Engineer: The target is a DUF433 domain-containing protein from Agromyces, possibly just one domain of it: MKATEPRLTRAVVEWTGWGTAPVPVRDDARVIARFGATAGPALVKAARRLEADYTGCSAEFRTRHPELGVDAVEALAWANAHDTL

The starting binder is a nanobody: EVQLVESGGGVVQPGRSLRLSCAASGFTFSSYNMHWVRQAPGKGLEWIGNIETDGTTYYNPSLKSLVTISRDDSTNTLYLQMNSLRAEDTAIYYCARASGGPGRKETADYWGKGTLVTVSS

A model of the two together, with the target as the first chain:
Amino acid sequence: MKATEPRLTRAVVEWTGWGTAPVPVRDDARVIARFGATAGPALVKAARRLEADYTGCSAEFRTRHPELGVDAVEALAWANAHDTL
Amino acid sequence: EVQLVESGGGVVQPGRSLRLSCAASGFTFSSYNMHWVRQAPGKGLEWIGNIETDGTTYYNPSLKSLVTISRDDSTNTLYLQMNSLRAEDTAIYYCARASGGPGRKETADYWGKGTLVTVSS
């Protein structure tokens, strides 16, 4: 199913550093710089909530969050796996 | 007792492929997500990827084109296929069991002792 929230998907990817950082980050400032002072903080809050909701069961998570693109789910899986180490 | 035993490491030339195995015992293997992690000399742990109980896999984006994780629940065995090996892939490779479930964050609670892969001419 295609993502219906492409800005949120991109924000999760930027926030975690997936594909650009060697290890997961949680970089609020990067998201705020990318999306602006109005949208950025809201997107950070949404990314934090999505991370808190991701516990390692990706099938269940994807069912509850069909709006997210594949890249965001991969970013969250990466960040969660790294935290388990 | 939970045991994880990695095997298949050794010395290989750059550009070659290698398949590592992780033999699991002492727990219901099919009920646990599993991870591969490596540690290069003088470096910290680097997560390679995982495989969930339904076979879904996630990978470190820097390694995604080089590795494939699979599992065989009938033989309690986890696999890591590595292709196009480079000198920088020299490391000790560990398998780890993840503990958790819906509503609870996973943790890596049991690790193997690792198997050494050396990529050298």

Where does it sit?

Analyst: Against the target's Y54 to C57 loop, the helical residues flanking it, and a helical stretch from V73 to T84, along with W18, G19 and L85. Numbering is sequential along each chain, not an antibody scheme. All structures and binding effects here are predictions, not experimental findings. Each variant is compared with the parent, the best design so far.

Engineer: Binder G103, in CDR3, grazes target T55. How's binding affected by G to S at position 103?

Analyst: Very negatively, in the prediction. No reliable pose emerges. Perhaps the loop needs a backbone shape that glycine adopts more easily.

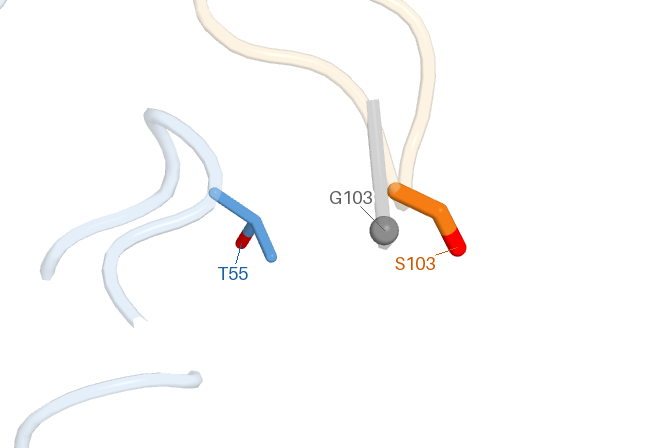
G to S at position 103 beside target T55, with the old residue gray, the new orange and the target blue. The close-ups each come from a single predicted structure, whose polar contacts are dashed; the discussion ignores those that don't recur across predictions.

Engineer: G100, also in CDR3, has no steady target contact. Gain, loss or no change from G to L at position 100?

Analyst: A large predicted gain, and this becomes the parent. Leucine rests against target T55, probably burying the threonine's methyl group.

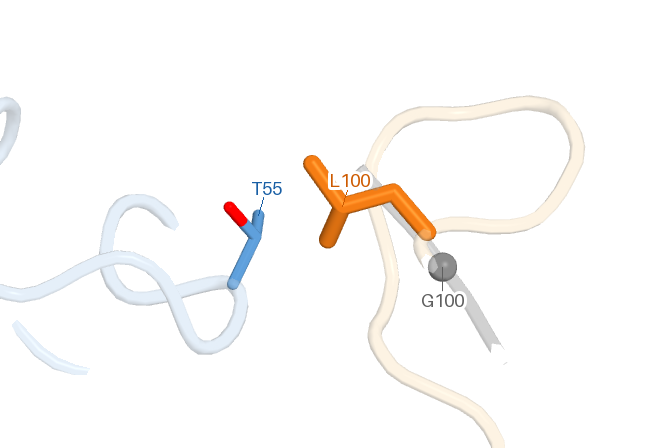
G to L at position 100, with target T55.

Engineer: E52, in CDR2, lies against target S58 and hydrogen-bonds to its backbone and side chain. Should I expect E to N at position 52 to leave binding intact, or change it?

Analyst: Expect a change, much for the worse. The binder has no dependable placement. Asparagine, shorter and neutral, probably cannot reproduce those bonds.

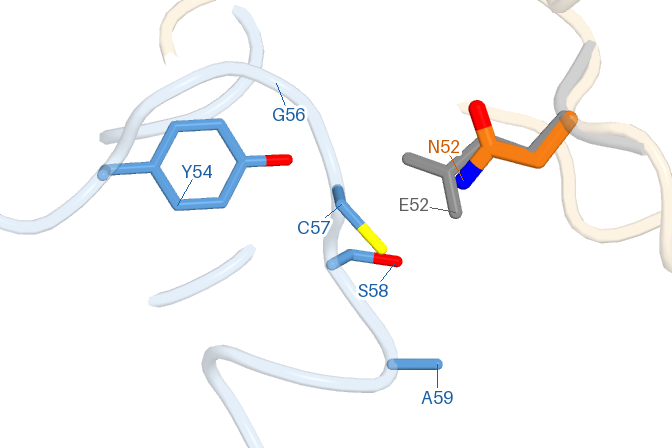
E to N at position 52, overlaid on the parent's pose, with target C57 and S58.

Engineer: Binder L100 leans on target T55. Does L to D at position 100 leave the target bound more firmly?

Analyst: No, far less firmly, as modelled, with no settled pose. Burying a charge where leucine makes a nonpolar contact is likely costly.

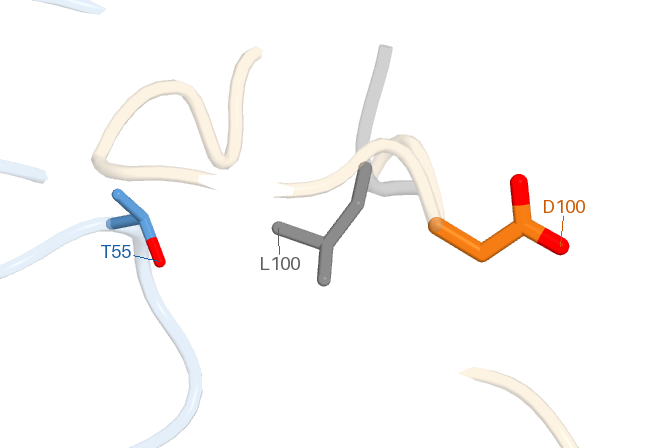
L to D at position 100, overlaid on the parent's pose, with target T55.

Engineer: Back to binder E52, which holds target S58. What does E to S at position 52 do to affinity?

Analyst: It lowers predicted affinity sharply and leaves the pose uncertain. Serine can hydrogen-bond, but presumably lacks glutamate's reach.

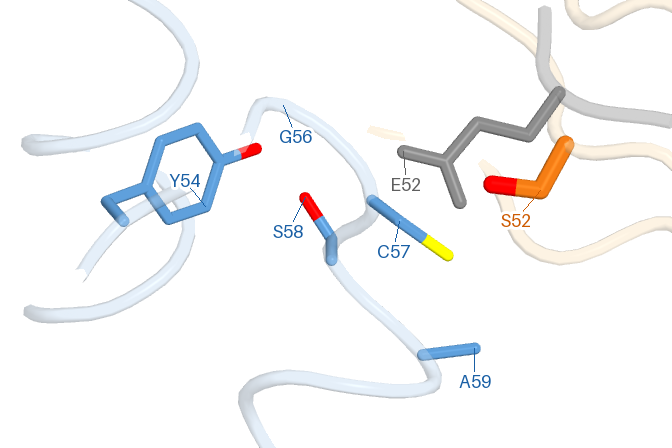
E to S at position 52, with target C57 and S58.

Engineer: R104, in CDR3, only brushes target T55. How's binding affected by R to M at position 104?

Analyst: Very negatively, by prediction, with no trustworthy pose. So slight a contact doesn't explain that, though the position may prefer a polar residue.

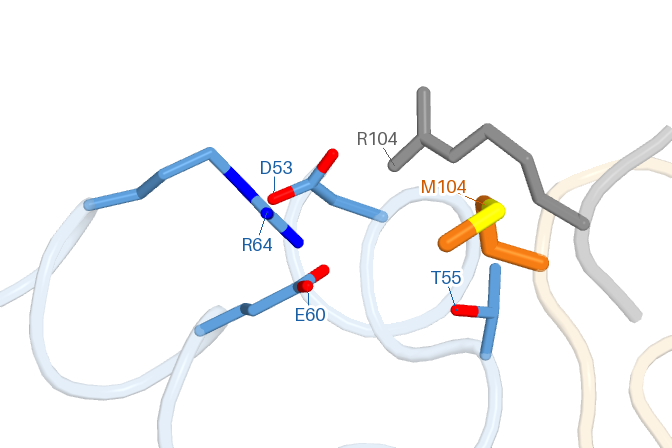
R to M at position 104, overlaid on the parent's pose, with target D53, T55, E60 and R64.

Engineer: Gain, loss or no change from L to Y at position 100, where leucine meets target T55?

Analyst: No real change is predicted, so leucine stays. Tyrosine also covers T55, suggesting that either large hydrophobic surface serves.

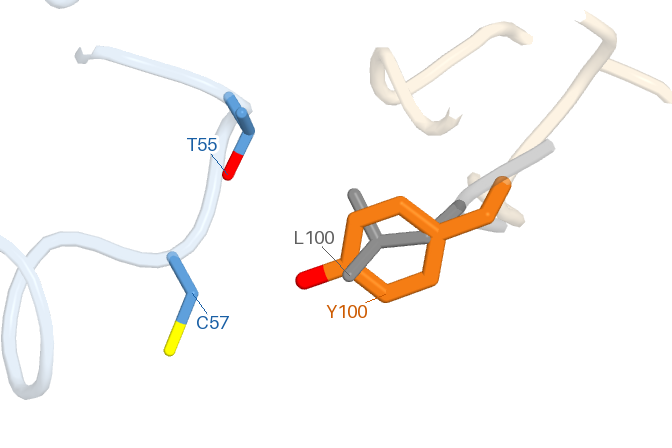
L to Y at position 100, with target T55 and C57.

Engineer: E106, in CDR3, bonds backbone to backbone with target T55 and sits against G56. Should E to K at position 106 leave binding intact?

Analyst: No, predicted binding is far worse. Lysine merely skims target D83, T84 and L85. Binder H35 gains a hydrogen bond to target T84, and binder E52 bonds to target Y54 and touches C57. Binder Y58 and P61 lose target V73 and W78, respectively. The charge reversal seems to shift the whole binder.

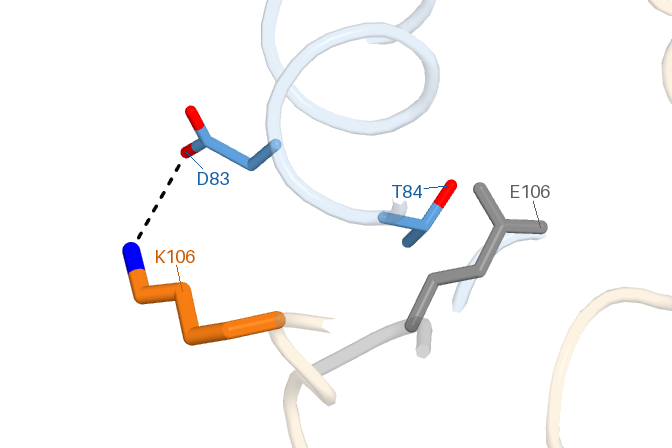
E to K at position 106, the parent overlaid on the new pose, with target D83 and T84.

Engineer: Does E to R at position 106, at that same T55 and G56 contact, hold the target more firmly than the parent?

Analyst: No, far less firmly in the prediction, and no convincing pose appears. Positive charge looks unwelcome here.

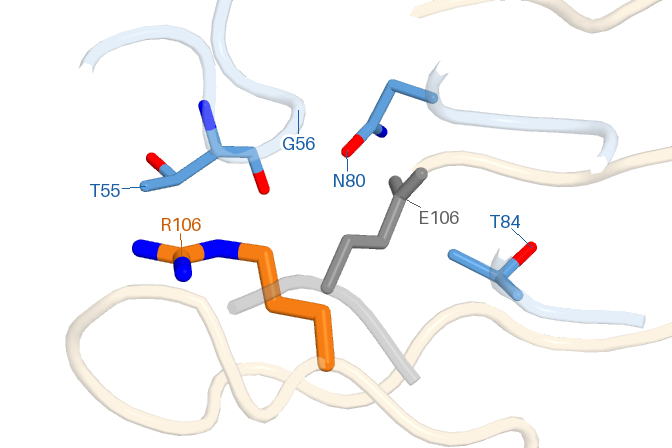
E to R at position 106, overlaid on the parent's pose, with target T55 and G56.

Engineer: A108, in CDR3, hardly reaches target T84. What does A to L at position 108 do to affinity?

Analyst: It raises predicted affinity, and the change is kept. Leucine settles against T84, plausibly filling space that alanine leaves empty.

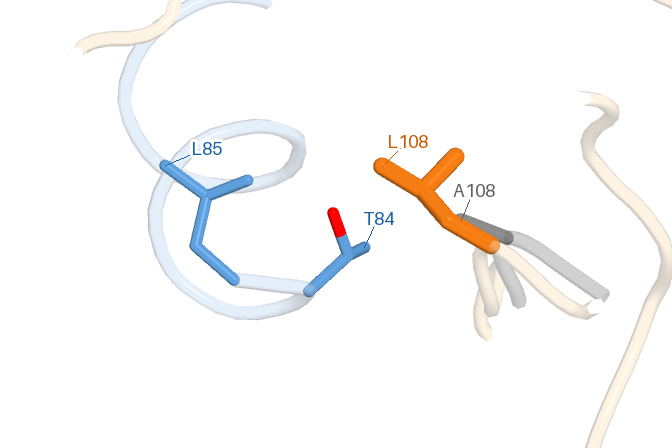
A to L at position 108, with target T84 and L85.

Engineer: Y58, in CDR2, hydrogen-bonds to target S58 and nestles among S58, V73, E74 and A77. How's binding affected by Y to H at position 58?

Analyst: Negatively, as computed. Histidine bonds to both S58 and E74 but loses V73, and binder K64 loses its salt bridge to target E74. The added bond apparently cannot repay those losses.

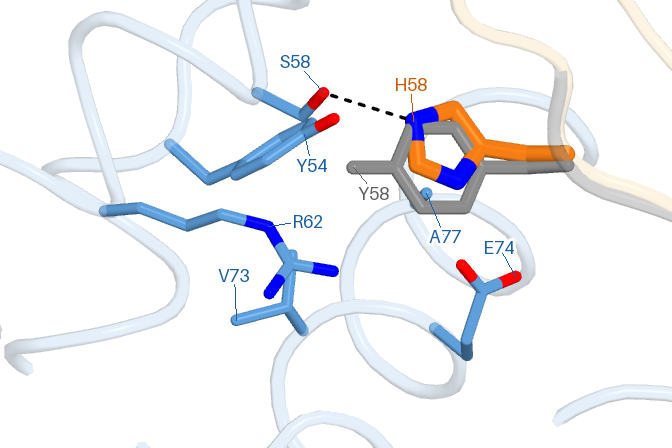
Y to H at position 58, with target S58, V73, E74 and A77.

Engineer: Gain, loss or no change from Y to F at position 58, removing the hydroxyl beside target S58?

Analyst: Essentially no predicted change, so tyrosine stays. Phenylalanine keeps the packing without the hydrogen bond, suggesting the ring matters most. Elsewhere, binder E106 regains its intermittent bond to target T55, while binder N33 loses its bond to target G56 and binder L108 eases off target T84.

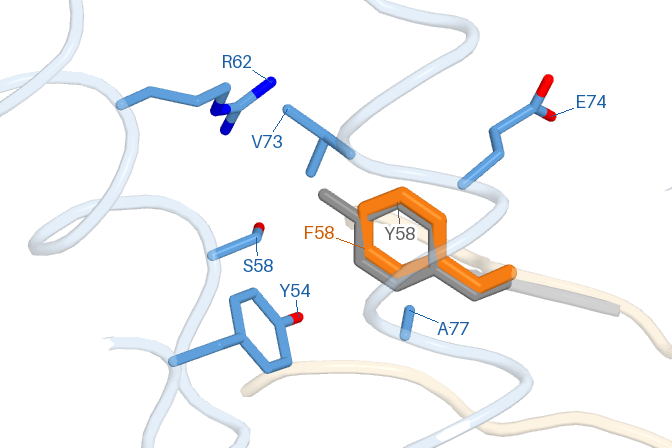
Y to F at position 58, with target S58, V73, E74 and A77.

Engineer: T107, in CDR3, lightly touches target T84. Should I expect T to A at position 107 to leave binding intact, or change it?

Analyst: Expect it to stay intact, and the parent stands. Alanine's contact is equally faint, so threonine's hydroxyl probably adds little.

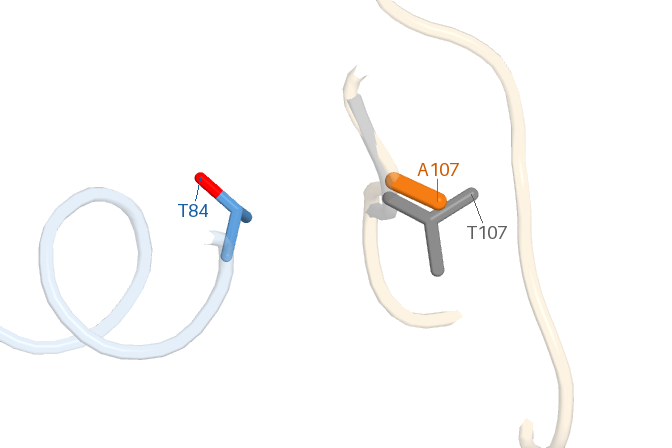
T to A at position 107, with target T84.

Engineer: Binder R104 still just brushes target T55. Does R to N at position 104 leave the target bound more firmly?

Analyst: Yes, more firmly by prediction, making this the parent. Asparagine also only brushes T55. Binder E52 gains contact with target C57 and binder E106 regains its T55 backbone bond, while binder N33's bond to G56 and L108's packing against T84 drop out. Given methionine's result, a small polar residue may help indirectly, through loop shape.

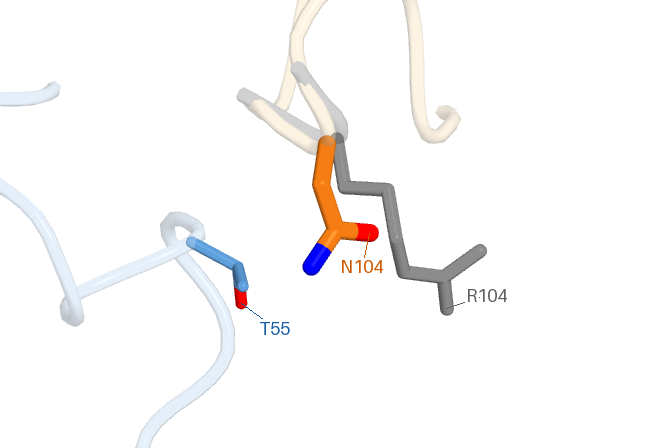
R to N at position 104, with target T55.

Engineer: K105, in CDR3, hydrogen-bonds to the backbone of target E51 and Y54 and lies along Y54 and T55. What does K to G at position 105 do to affinity?

Analyst: It lowers computed affinity greatly, leaving no clear pose. Lysine's amine suits backbone carbonyls, so removing the side chain probably removes an anchor.

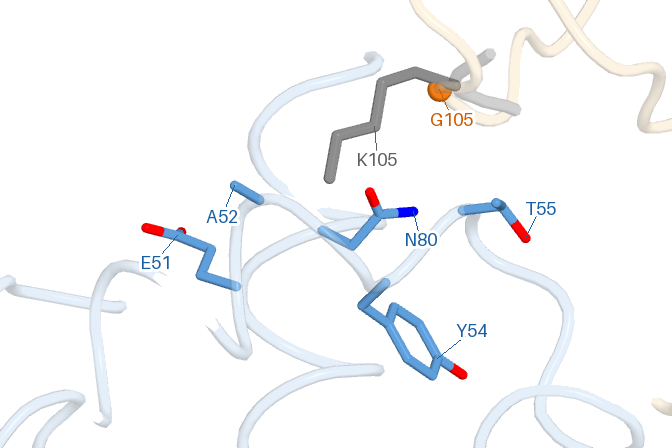
K to G at position 105, overlaid on the parent's pose, with target E51, Y54 and T55.

Engineer: How's binding affected by T to I at position 107, where threonine skims target T84?

Analyst: It isn't, really, in the prediction, so threonine stays. Isoleucine also scarcely meets T84, its extra bulk apparently unused.

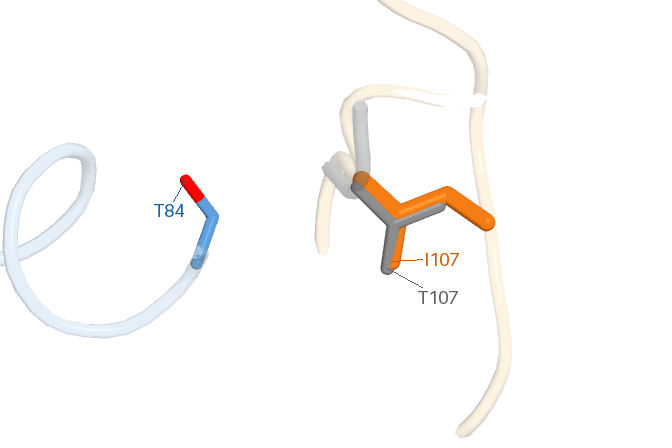
T to I at position 107, with target T84.

Engineer: Binder E106 bonds to target T55 and touches G56. Gain, loss or no change from E to N at position 106?

Analyst: A predicted loss. Asparagine keeps both contacts, though binder E52 loses target C57. With neutral worse and positive far worse, the negative charge likely contributes.

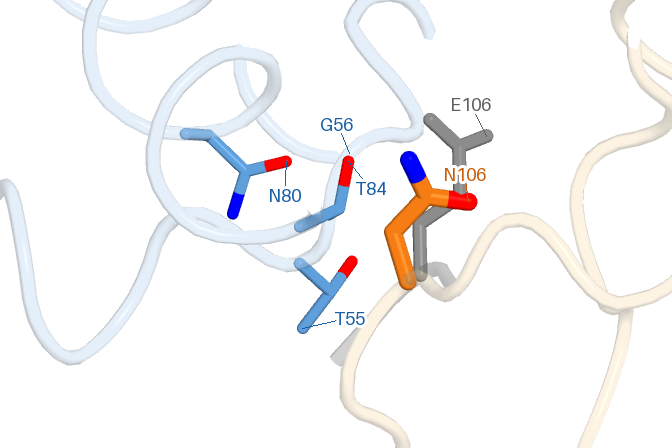
E to N at position 106, with target T55 and G56.

Engineer: N33, in CDR1, now makes only glancing contact with target G56 and C57. Should N to T at position 33 leave binding intact?

Analyst: No, modelled binding is far worse. Threonine has no steady target contact, and binder E52 loses C57. These small shifts hardly explain the drop, though asparagine may help position its neighbours.

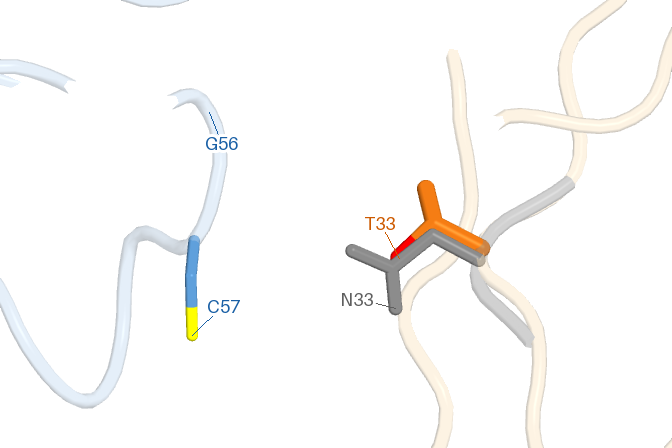
N to T at position 33, with target G56 and C57.

Engineer: Which design ranks best overall?

Analyst: The one combining G to L at position 100, R to N at position 104 and A to L at position 108. Its predicted binding is far better than the start's, and its interface is modelled with confidence.

Its sequence is: EVQLVESGGGVVQPGRSLRLSCAASGFTFSSYNMHWVRQAPGKGLEWIGNIETDGTTYYNPSLKSLVTISRDDSTNTLYLQMNSLRAEDTAIYYCARASLGPGNKETLDYWGKGTLVTVSS

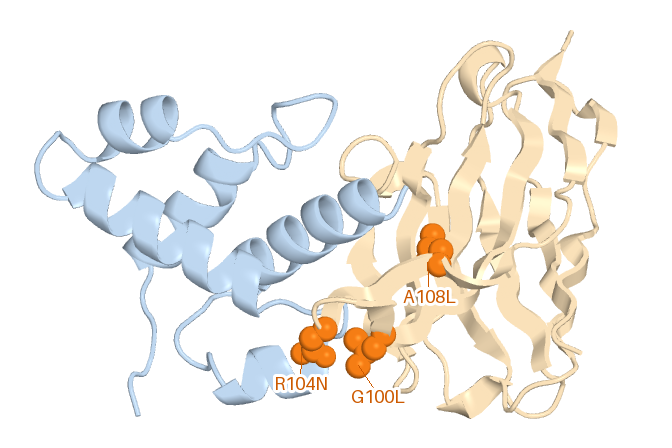
The final complex, target pale blue and binder pale orange, with side chains that differ from the start as orange spheres.

Engineer: So what does this target want from a binder?

Analyst: The predictions favor long polar side chains that reach its backbone: binder E52 at target S58, and binder K105 at target E51 and Y54. They also favor binder E106 beside target T55 and G56, leucine or tyrosine at binder position 100 over T55, and tyrosine or phenylalanine at binder position 58 against target V73, E74 and A77. Asparagine is preferred at binder positions 33 and 104, and leucine at 108, although none keeps a close contact in the final model. Position 107 is tolerant.

The framework contacts are untested. Binder V37, L45 and W111 surround target L85, binder W47, N60 and P61 meet target W78, and binder K64 pairs with target E74.

On the binder, the predictions disfavor shortening 52 or 105, glycine or aspartate at 100, serine for glycine at 103, methionine at 104, histidine at 58, threonine at 33 and positive charge at 106.